Q: How does a nanobody grip a site made largely of small, nonpolar side chains? The target is Candida auris 6-O-methylguanine-DNA methyltransferase: MNSRLFYVHVPLPLGSALVVFDTEGTADKKGTVVYVAIGEWHSLVATMKRDFHKLGVCPRAKKLAGNRARASAVADIAAFLASPTEAHRQEISHKYLFGTKLQQRVWREIEAIPPGKSVTYTQLAARVGLGPLLARVVANAVGANRLAVVVPCHRVKRSDGGDGGFRWGLQIKRLLIEREKVLLREGETEKTKVEGEKT

The starting nanobody, numbered sequentially rather than by an antibody scheme, is: QVQLQESGGGLVQAGGSLRLSCAASGRTFDTLVIGWFRQAPGTEREFVAAIMWKSGVSYYADSVKGRFTISIDKAKNTVYLQMNSLKPEDTAVYYCAAFDLESGSGEWDYWGQGTQVTVSS

This is the structural model for those sequences.
């Protein structure tokens, strides 16, 4: 059995998150994030097993006390998912196990969308070198995302101002967008407070 | 194996403040999320606040945002819930709980015995 993949449960304000790590090629078997899903825990486990079955593997829920590097990686992704600031994002190592080369190019362009900003499917198509008539191809790639929040597809919207889809549901999409607005305001308040206090 | 002991409950008038403590003991806590839940008679237990031990990242139920603050004193292995601007609807038994991110159980596996908070009008 290939035991390089393990998963953890992260309790969040938005519901549960399921995170899968891949230890292949990592120092001290720390692991790299390869899958993030948000929703109801039992549904997440079932969906994760189906997704990885397509790759011929089954991630395991391992209780692995004593691995400090892994515990640190687990704590870091949990902090990021609960508070997705740029500082927390810098602590996250991830890679794509899923998707075609085109889909992965789309996901890399989505990663470049700053928090609090959004991009339309048509704009995203242009960023990956596709014409606006191929926005449906891009939308399919967005929907195939397996890295909730890490690949911030919640920041992609329809050109008419509508939400568009989200693999983990529109309620979670809206809450992620709202949380980003709150975190940006707190960041601006914290900068102002620190500058004021030094006088 | 994590053990949790709450303290600091009591009777307080509306508008008042109270600080709850949750002393934690056992293994290292780096992958623990420590949370507070509450339950009033005839209601379901509800989430109040949580804090991640290692990062200090915290989050709150909407009903307590701006009034309650959760914090950690790592030297004392203690989590605090500072409750300000208390209302009669905050009356409940408050429970400290711990979630181990590495357990794979999907549950808050460790619970304290609870401490009563009563807010009089």
């Amino acid at each position: 059995m290939n035991s390089r993949l393990f998963y953890v449960h992260v309790p969040l304000p938005l519901g549960s998150a399921l995170v899968v790590f891949d230890t292949e090629g990592t120092a001290d078997k720390k692991g790299t994030v390869v899958y993030v899903a948000i929703g109801e825990w039992h549904s997440l486990v079932a969906t994760m097993k189906r997704d990885f079955h397509k790759l011929g593997v089954c991630p395991r829920a391992k209780k692995l006390a004593g691995n400090r590097a892994r515990a640190s990686a687990v704590a870091d992704i949990a902090a990021f998912l609960a508070s997705p600031t740029e500082a927390h994002r810098q602590e996250i190592s991830h890679k794509y196990l899923f998707g075609t080369k085109l889909q992965q190019r789309v996901w890399r362009e989505i990663e470049a969308i700053p928090p609090g900003k959004s991009v339309t499917y048509t704009q995203l198509a242009a960023r990956v070198g596709l014409g606006p008539l191929l926005a449906r191809v891009v939308a399919n790639a967005v929907g195939a995302n397996r890295l909730a929040v890490v690949v911030p597809c919640h920041r992609v919207k329809r050109s008419d101002g509508g939400d568009g889809g989200f693999r983990w549901g529109l309620q979670i999409k809206r809450l992620l967008i709202e949380r980003e607005k709150v975190l940006l305001r707190e960041g601006e308040t914290e900068k102002t407070k620190v500058e004021g206090e030094k006088t | 194996q994590v053990q949790l002991q709450e303290s600091g409950g009591g009777l307080v008038q509306a508008g008042g403040s109270l600080r709850l403590s949750c002393a934690a003991s056992g293994r290292t806590f780096d992958t623990l999320v420590i949370g507070w839940f509450r339950q009033a008679p005839g209601t379901e237990r509800e989430f109040v606040a949580a804090i991640m031990w290692k990062s200090g990242v915290s989050y709150y139920a909407d009903s307590v945002k701006g009034r309650f603050t959760i914090s950690i004193d790592k030297a004392k292995n203690t989590v605090y819930l500072q409750m300000n601007s208390l209302k009669p609807e905050d009356t409940a038994v408050y429970y400290c709980a711990a979630f181990d991110l590495e357990s794979g159980s999907g549950e808050w596996d460790y619970w304290g015995q609870g401490t009563q908070v009563t807010v009089s009008s």

A: It must fit closely against an alanine-rich helix and a neighbouring strand while satisfying any polar groups it buries. All structures and binding outcomes here are computed predictions, not measurements.

Q: Take the binder's E to L at position 107, in CDR3, where glutamate has no steady target contact. Is binding weaker or stronger?

A: Much weaker, the prediction says, with no reliable placement on the target. The contacts don't explain it.

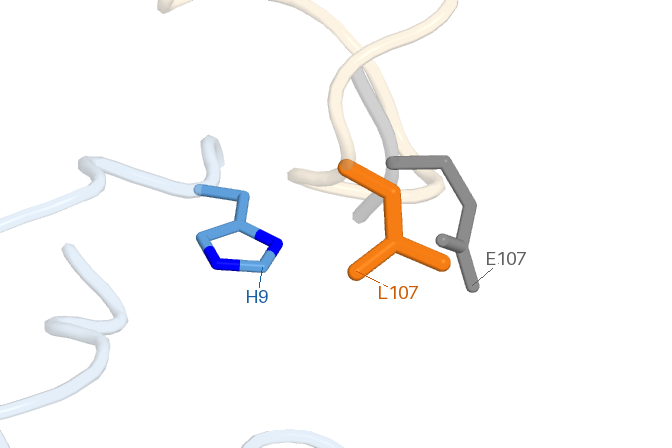
E to L at position 107 near target H9, overlaid on the earlier pose, with the old side chain gray, the new orange and target residues blue. The close-ups each come from a single predicted structure, whose polar contacts are dashed; some don't hold up in repeat predictions, and the text doesn't count them.

Q: S103 in CDR3 grazes target K63. Does binding survive S to E at position 103?

A: No, predicted binding collapses and the pose becomes uncertain. A nearby lysine is apparently not enough to make an acid welcome.

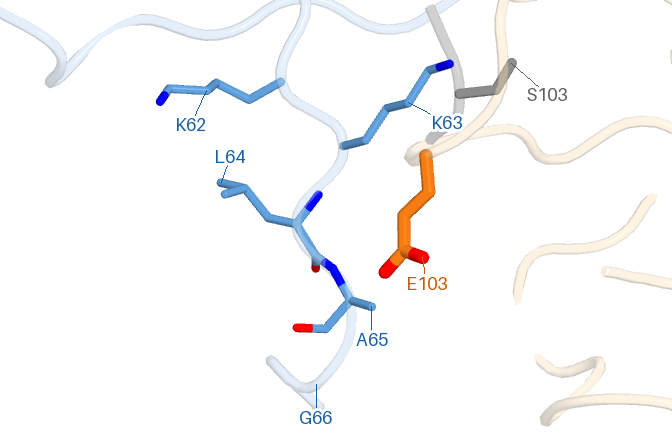
S to E at position 103, overlaid on the earlier pose beside target K62, K63 and L64.

Q: L101 in CDR3 sits against target V10, V74 and A78. How does L to F at position 101 fare?

A: Far worse in the model, with no convincing complex. The ring may be too bulky for this space between strand and helix.

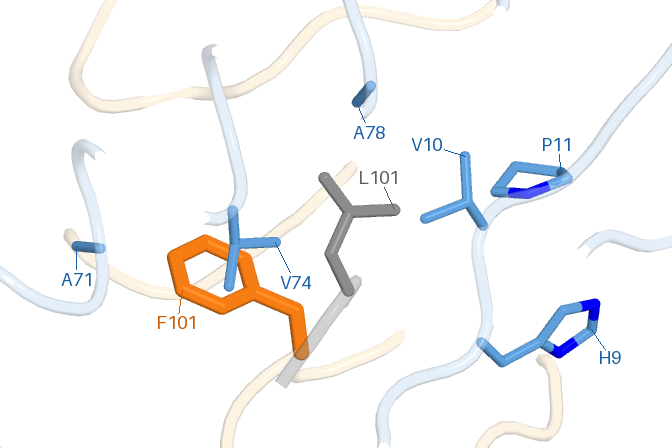
L to F at position 101, with target V10, V74 and A78.

Q: Y59 in CDR2 hydrogen-bonds to target P11's backbone and rests on L12 and P13. What follows from Y to W at position 59?

A: Essentially unaltered predicted binding, so the incumbent, the best design so far, stays. Tryptophan loses the hydrogen bond but covers P11, L12 and P13, and binder V33 reaches P11. Extra packing may offset the loss.

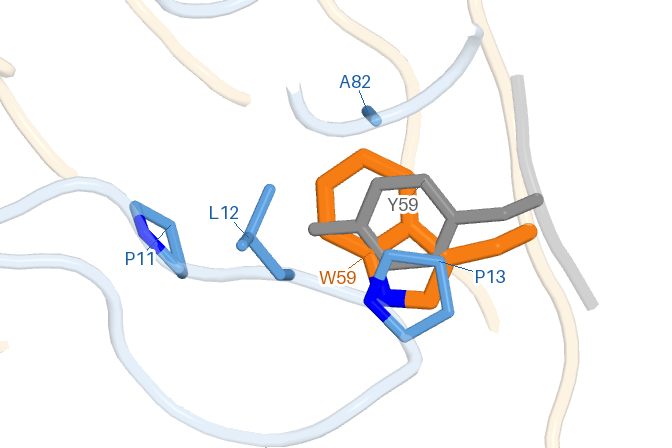
Y to W at position 59, with target P11, L12 and P13.

Q: Next come L to I at position 101 and S to N at position 103, changing the contacts with target V10, V74, A78 and K63. Does this candidate outperform the incumbent?

A: No, it is predicted to underperform badly, without a dependable pose. Isoleucine's different branching could spoil the fit, but either mutation may be responsible.

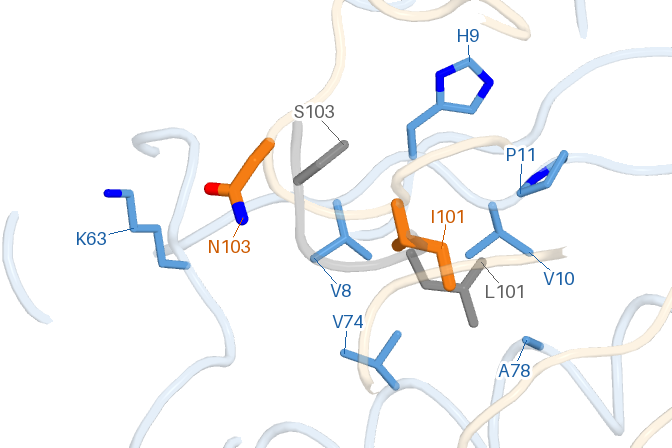
L to I at position 101 and S to N at position 103, with target V10, K63, V74 and A78.

Q: K54 in CDR2 hydrogen-bonds to target S72 and touches A75; G106 in CDR3 skims H9 and W41. How would you classify K to R at position 54 with G to L at position 106?

A: Strongly detrimental, as modelled, leaving the docking unresolved. Arginine changes the hydrogen-bond geometry and leucine restricts the loop; either might matter.

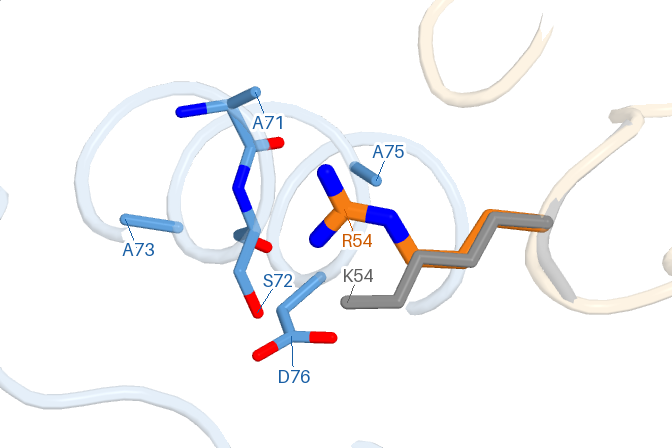
K to R at position 54, overlaid on the earlier pose near target S72 and A75.

Q: F99 in CDR3 lies on target H9 and P11. Is binding weaker or stronger with F to Y at position 99, plus L to V at position 101 beside target V10, V74 and A78?

A: Much weaker, most likely, as no credible pose emerges. Valine may fall short, or the added hydroxyl may fit poorly.

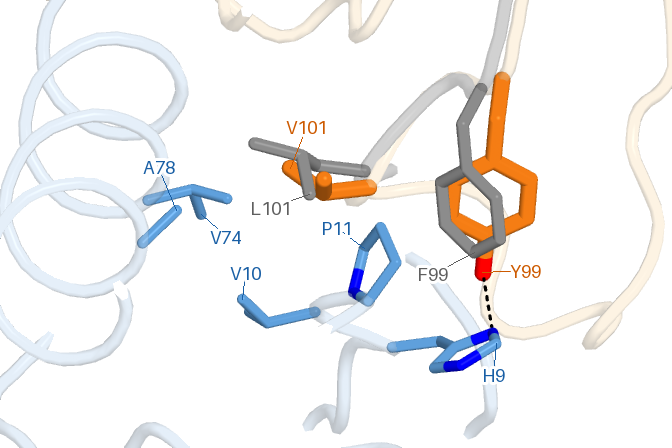
F to Y at position 99 and L to V at position 101, with target H9, P11 and V74.

Q: In CDR3, E102 contacts target A71 and V74, and W108 contacts P11. Does binding survive E to Y at position 102 with W to I at position 108?

A: No, it is expected to weaken sharply, and the model cannot settle on an arrangement. Losing the broad ring against proline is one possible cause, though not isolated.

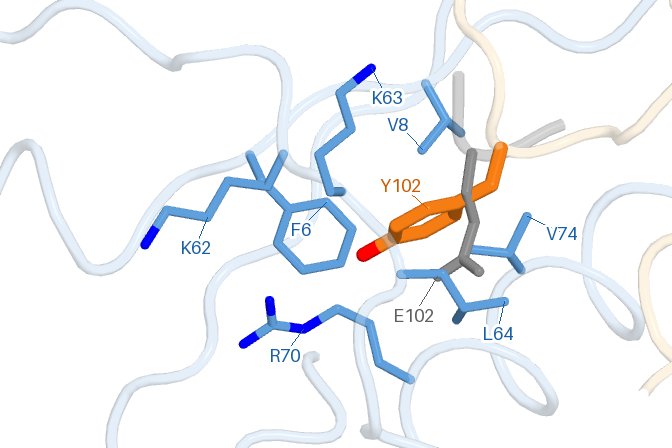
E to Y at position 102, with target L64, R70 and V74.

Q: How does F to L at position 99, against target H9 and P11, fare with S to G at position 103, by K63?

A: Far worse by prediction, with no trustworthy binding mode. Removing a flat ring or loosening the loop could each account for it.

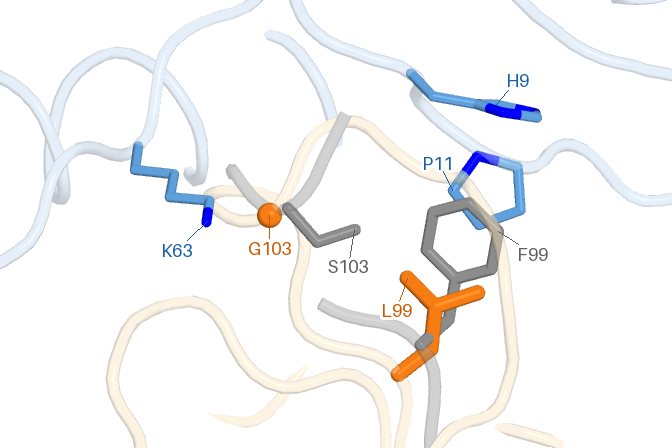
F to L at position 99 and S to G at position 103, with target H9, P11 and K63.

Q: What comes of Y to R at position 59, on target P11 to P13, with L to F at position 101, against V10, V74 and A78?

A: Greatly reduced predicted binding and an undetermined pose. F101 does this alone, so little can be learned about arginine.

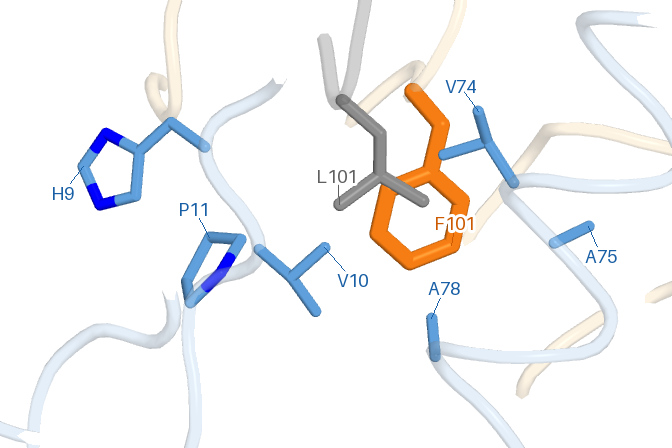
L to F at position 101, with target V10, V74 and A78.

Q: Does S to P at position 103, where serine brushes target K63, outperform the incumbent?

A: No, it underperforms in the prediction, although proline packs against K63. Every replacement so far accompanies a loss, so serine may support the loop's shape.

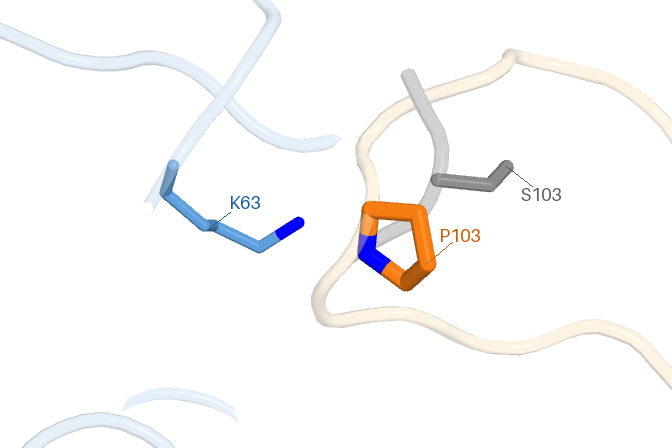
S to P at position 103, with target K63.

Q: F99 covers target H9 and P11, while G104 in CDR3 just reaches W41 and A61. How would you classify F to H at position 99 with G to R at position 104?

A: Enhancing, as computed, and both enter the incumbent. H99 keeps the packing and hydrogen-bonds to target H9's backbone, while R104 leans on A61. Binder V33 gains target P11, and binder T31 loses V74. A ring that also bonds to the strand plausibly helps, but the mutations share the credit.

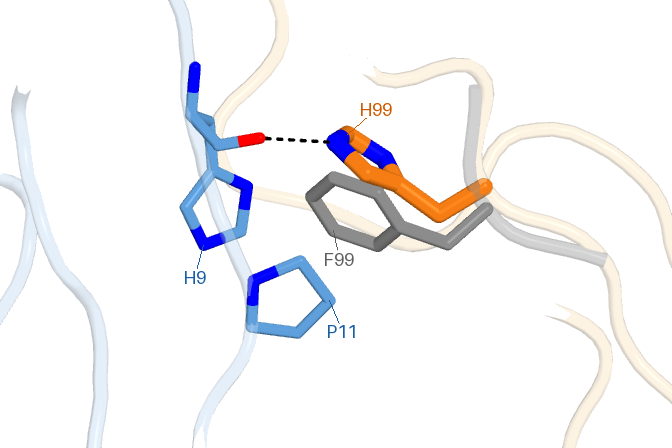
F to H at position 99, with target H9 and P11.

Q: In this incumbent, E107 lightly touches target H9. Is binding weaker or stronger with E to L at position 107?

A: Probably neither, so glutamate stays. Leucine is just as peripheral. The earlier predicted loss evidently depends on the surrounding sequence, for reasons the contacts don't reveal.

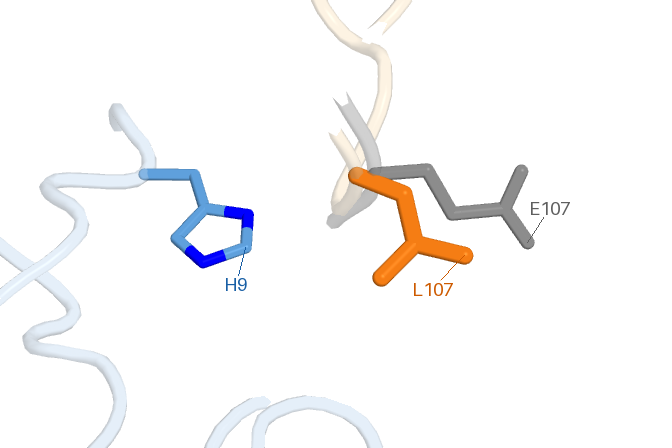
E to L at position 107, with target H9.

Q: H99 bonds to target H9 and packs against P11; G106 skims H9 and W41. Does binding survive H to V at position 99 with G to Y at position 106?

A: No, predicted binding drops steeply, with no clear docking. Valine's side chain cannot hydrogen-bond, and tyrosine may crowd the loop.

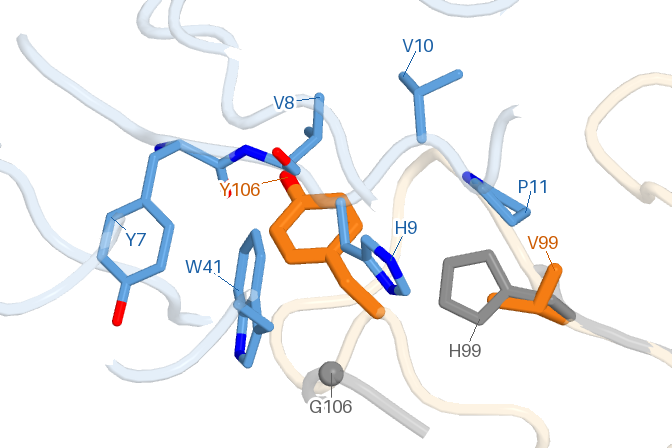
H to V at position 99 and G to Y at position 106, overlaid on the earlier pose near target H9, P11 and W41.

Q: K54 bonds to target S72 and meets A75; Y59 bonds to P11 and now touches L12, P13 and A82. How does K to F at position 54 fare with Y to S at position 59?

A: Far worse, the model suggests, and its placement is doubtful. Losing lysine's hydrogen bond, tyrosine's ring or both could be the cause.

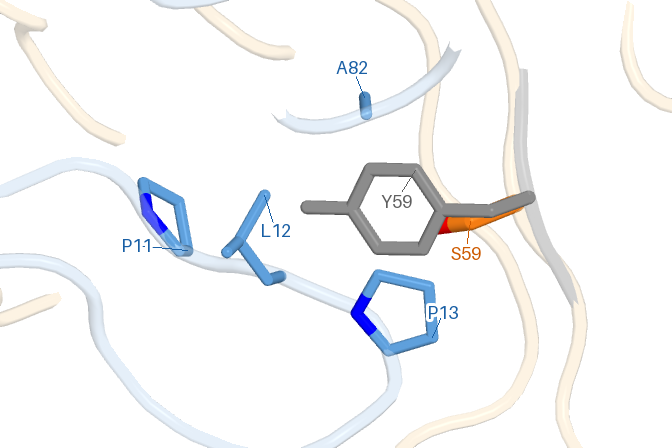
Y to S at position 59, with target P11, L12, P13 and A82.

Q: M52 in CDR2 lies across target A78, A79 and A82, and R104 rests on A61. What follows from M to F at position 52 with R to G at position 104?

A: Enhanced predicted binding, and both carry forward. F52 spans target V10, A78 and A82, while G104 grazes Y7, W41 and A61. Binder L101 gains a backbone-to-backbone hydrogen bond with target H9, and binder T31 regains V74; binder Y59 and E102 lose target A82 and A71 respectively. The ring may bridge helix and strand better, though restoring glycine could also help.

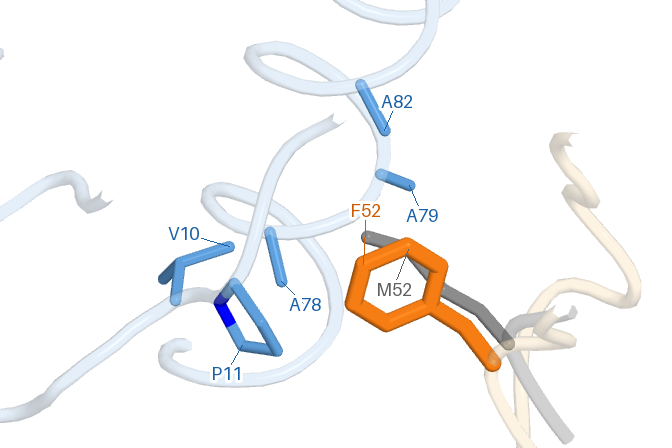
M to F at position 52, with target V10, A78 and A82.

Q: D100 in CDR3 forms a salt bridge with target K63. Does D to M at position 100 outperform the incumbent?

A: Yes, it is predicted to, and becomes the incumbent. Methionine makes no lasting target contact, and binder E102 loses target V74 and a salt bridge to R70. However, binder G104's backbone now hydrogen-bonds to target W41, and binder Y59 packs on P11. The gain is probably indirect, through a resettled loop.

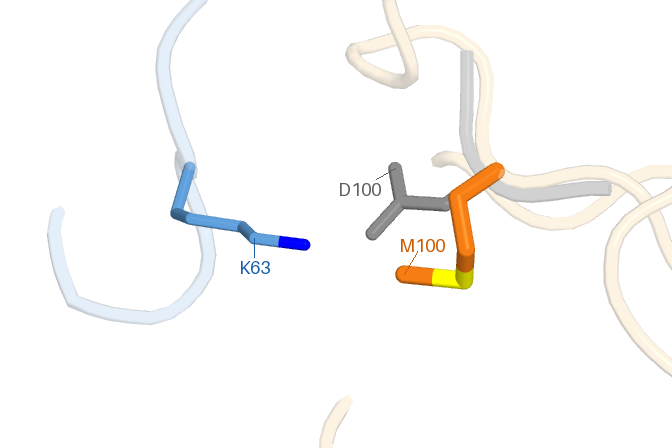
D to M at position 100, with target K63.

Q: Which design is best overall?

A: That candidate, with a confident modelled interface and far better predicted binding than the start. It carries F52, H99 and M100: QVQLQESGGGLVQAGGSLRLSCAASGRTFDTLVIGWFRQAPGTEREFVAAIFWKSGVSYYADSVKGRFTISIDKAKNTVYLQMNSLKPEDTAVYYCAAHMLESGSGEWDYWGQGTQVTVSS

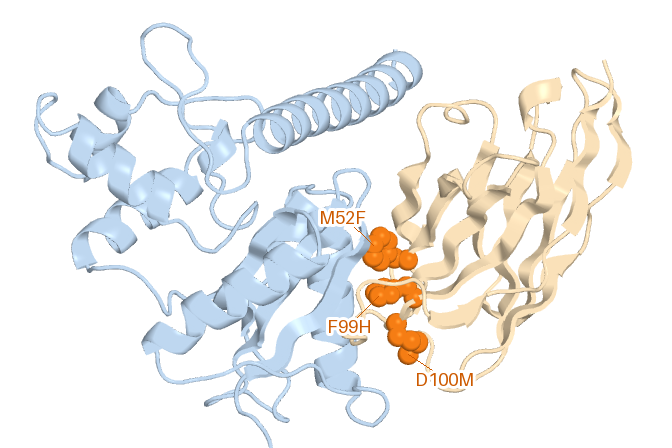
The final complex, target pale blue and binder pale orange, with side chains that differ from the start as orange spheres.

Q: What does this target want from a binder?

A: The predictions favor nonpolar packing on the helix and hydrogen bonds along the strand. Binder F52 and L101 cover target V10 and A78, with binder T31 and V57 farther along the helix and K54 bonding to target S72. Rings at binder positions 59, 99 and 108 surround target P11. Binder H99 and the L101 backbone bond to target H9, and the binder's G104 backbone to target W41.

They disfavor phenylalanine at binder position 101 and glutamate or proline at 103. Other replacements at 101, bulk at 106 and losing K54 or the rings also look risky, though only from paired mutations. The salt bridges to target K63 and R70 appear dispensable.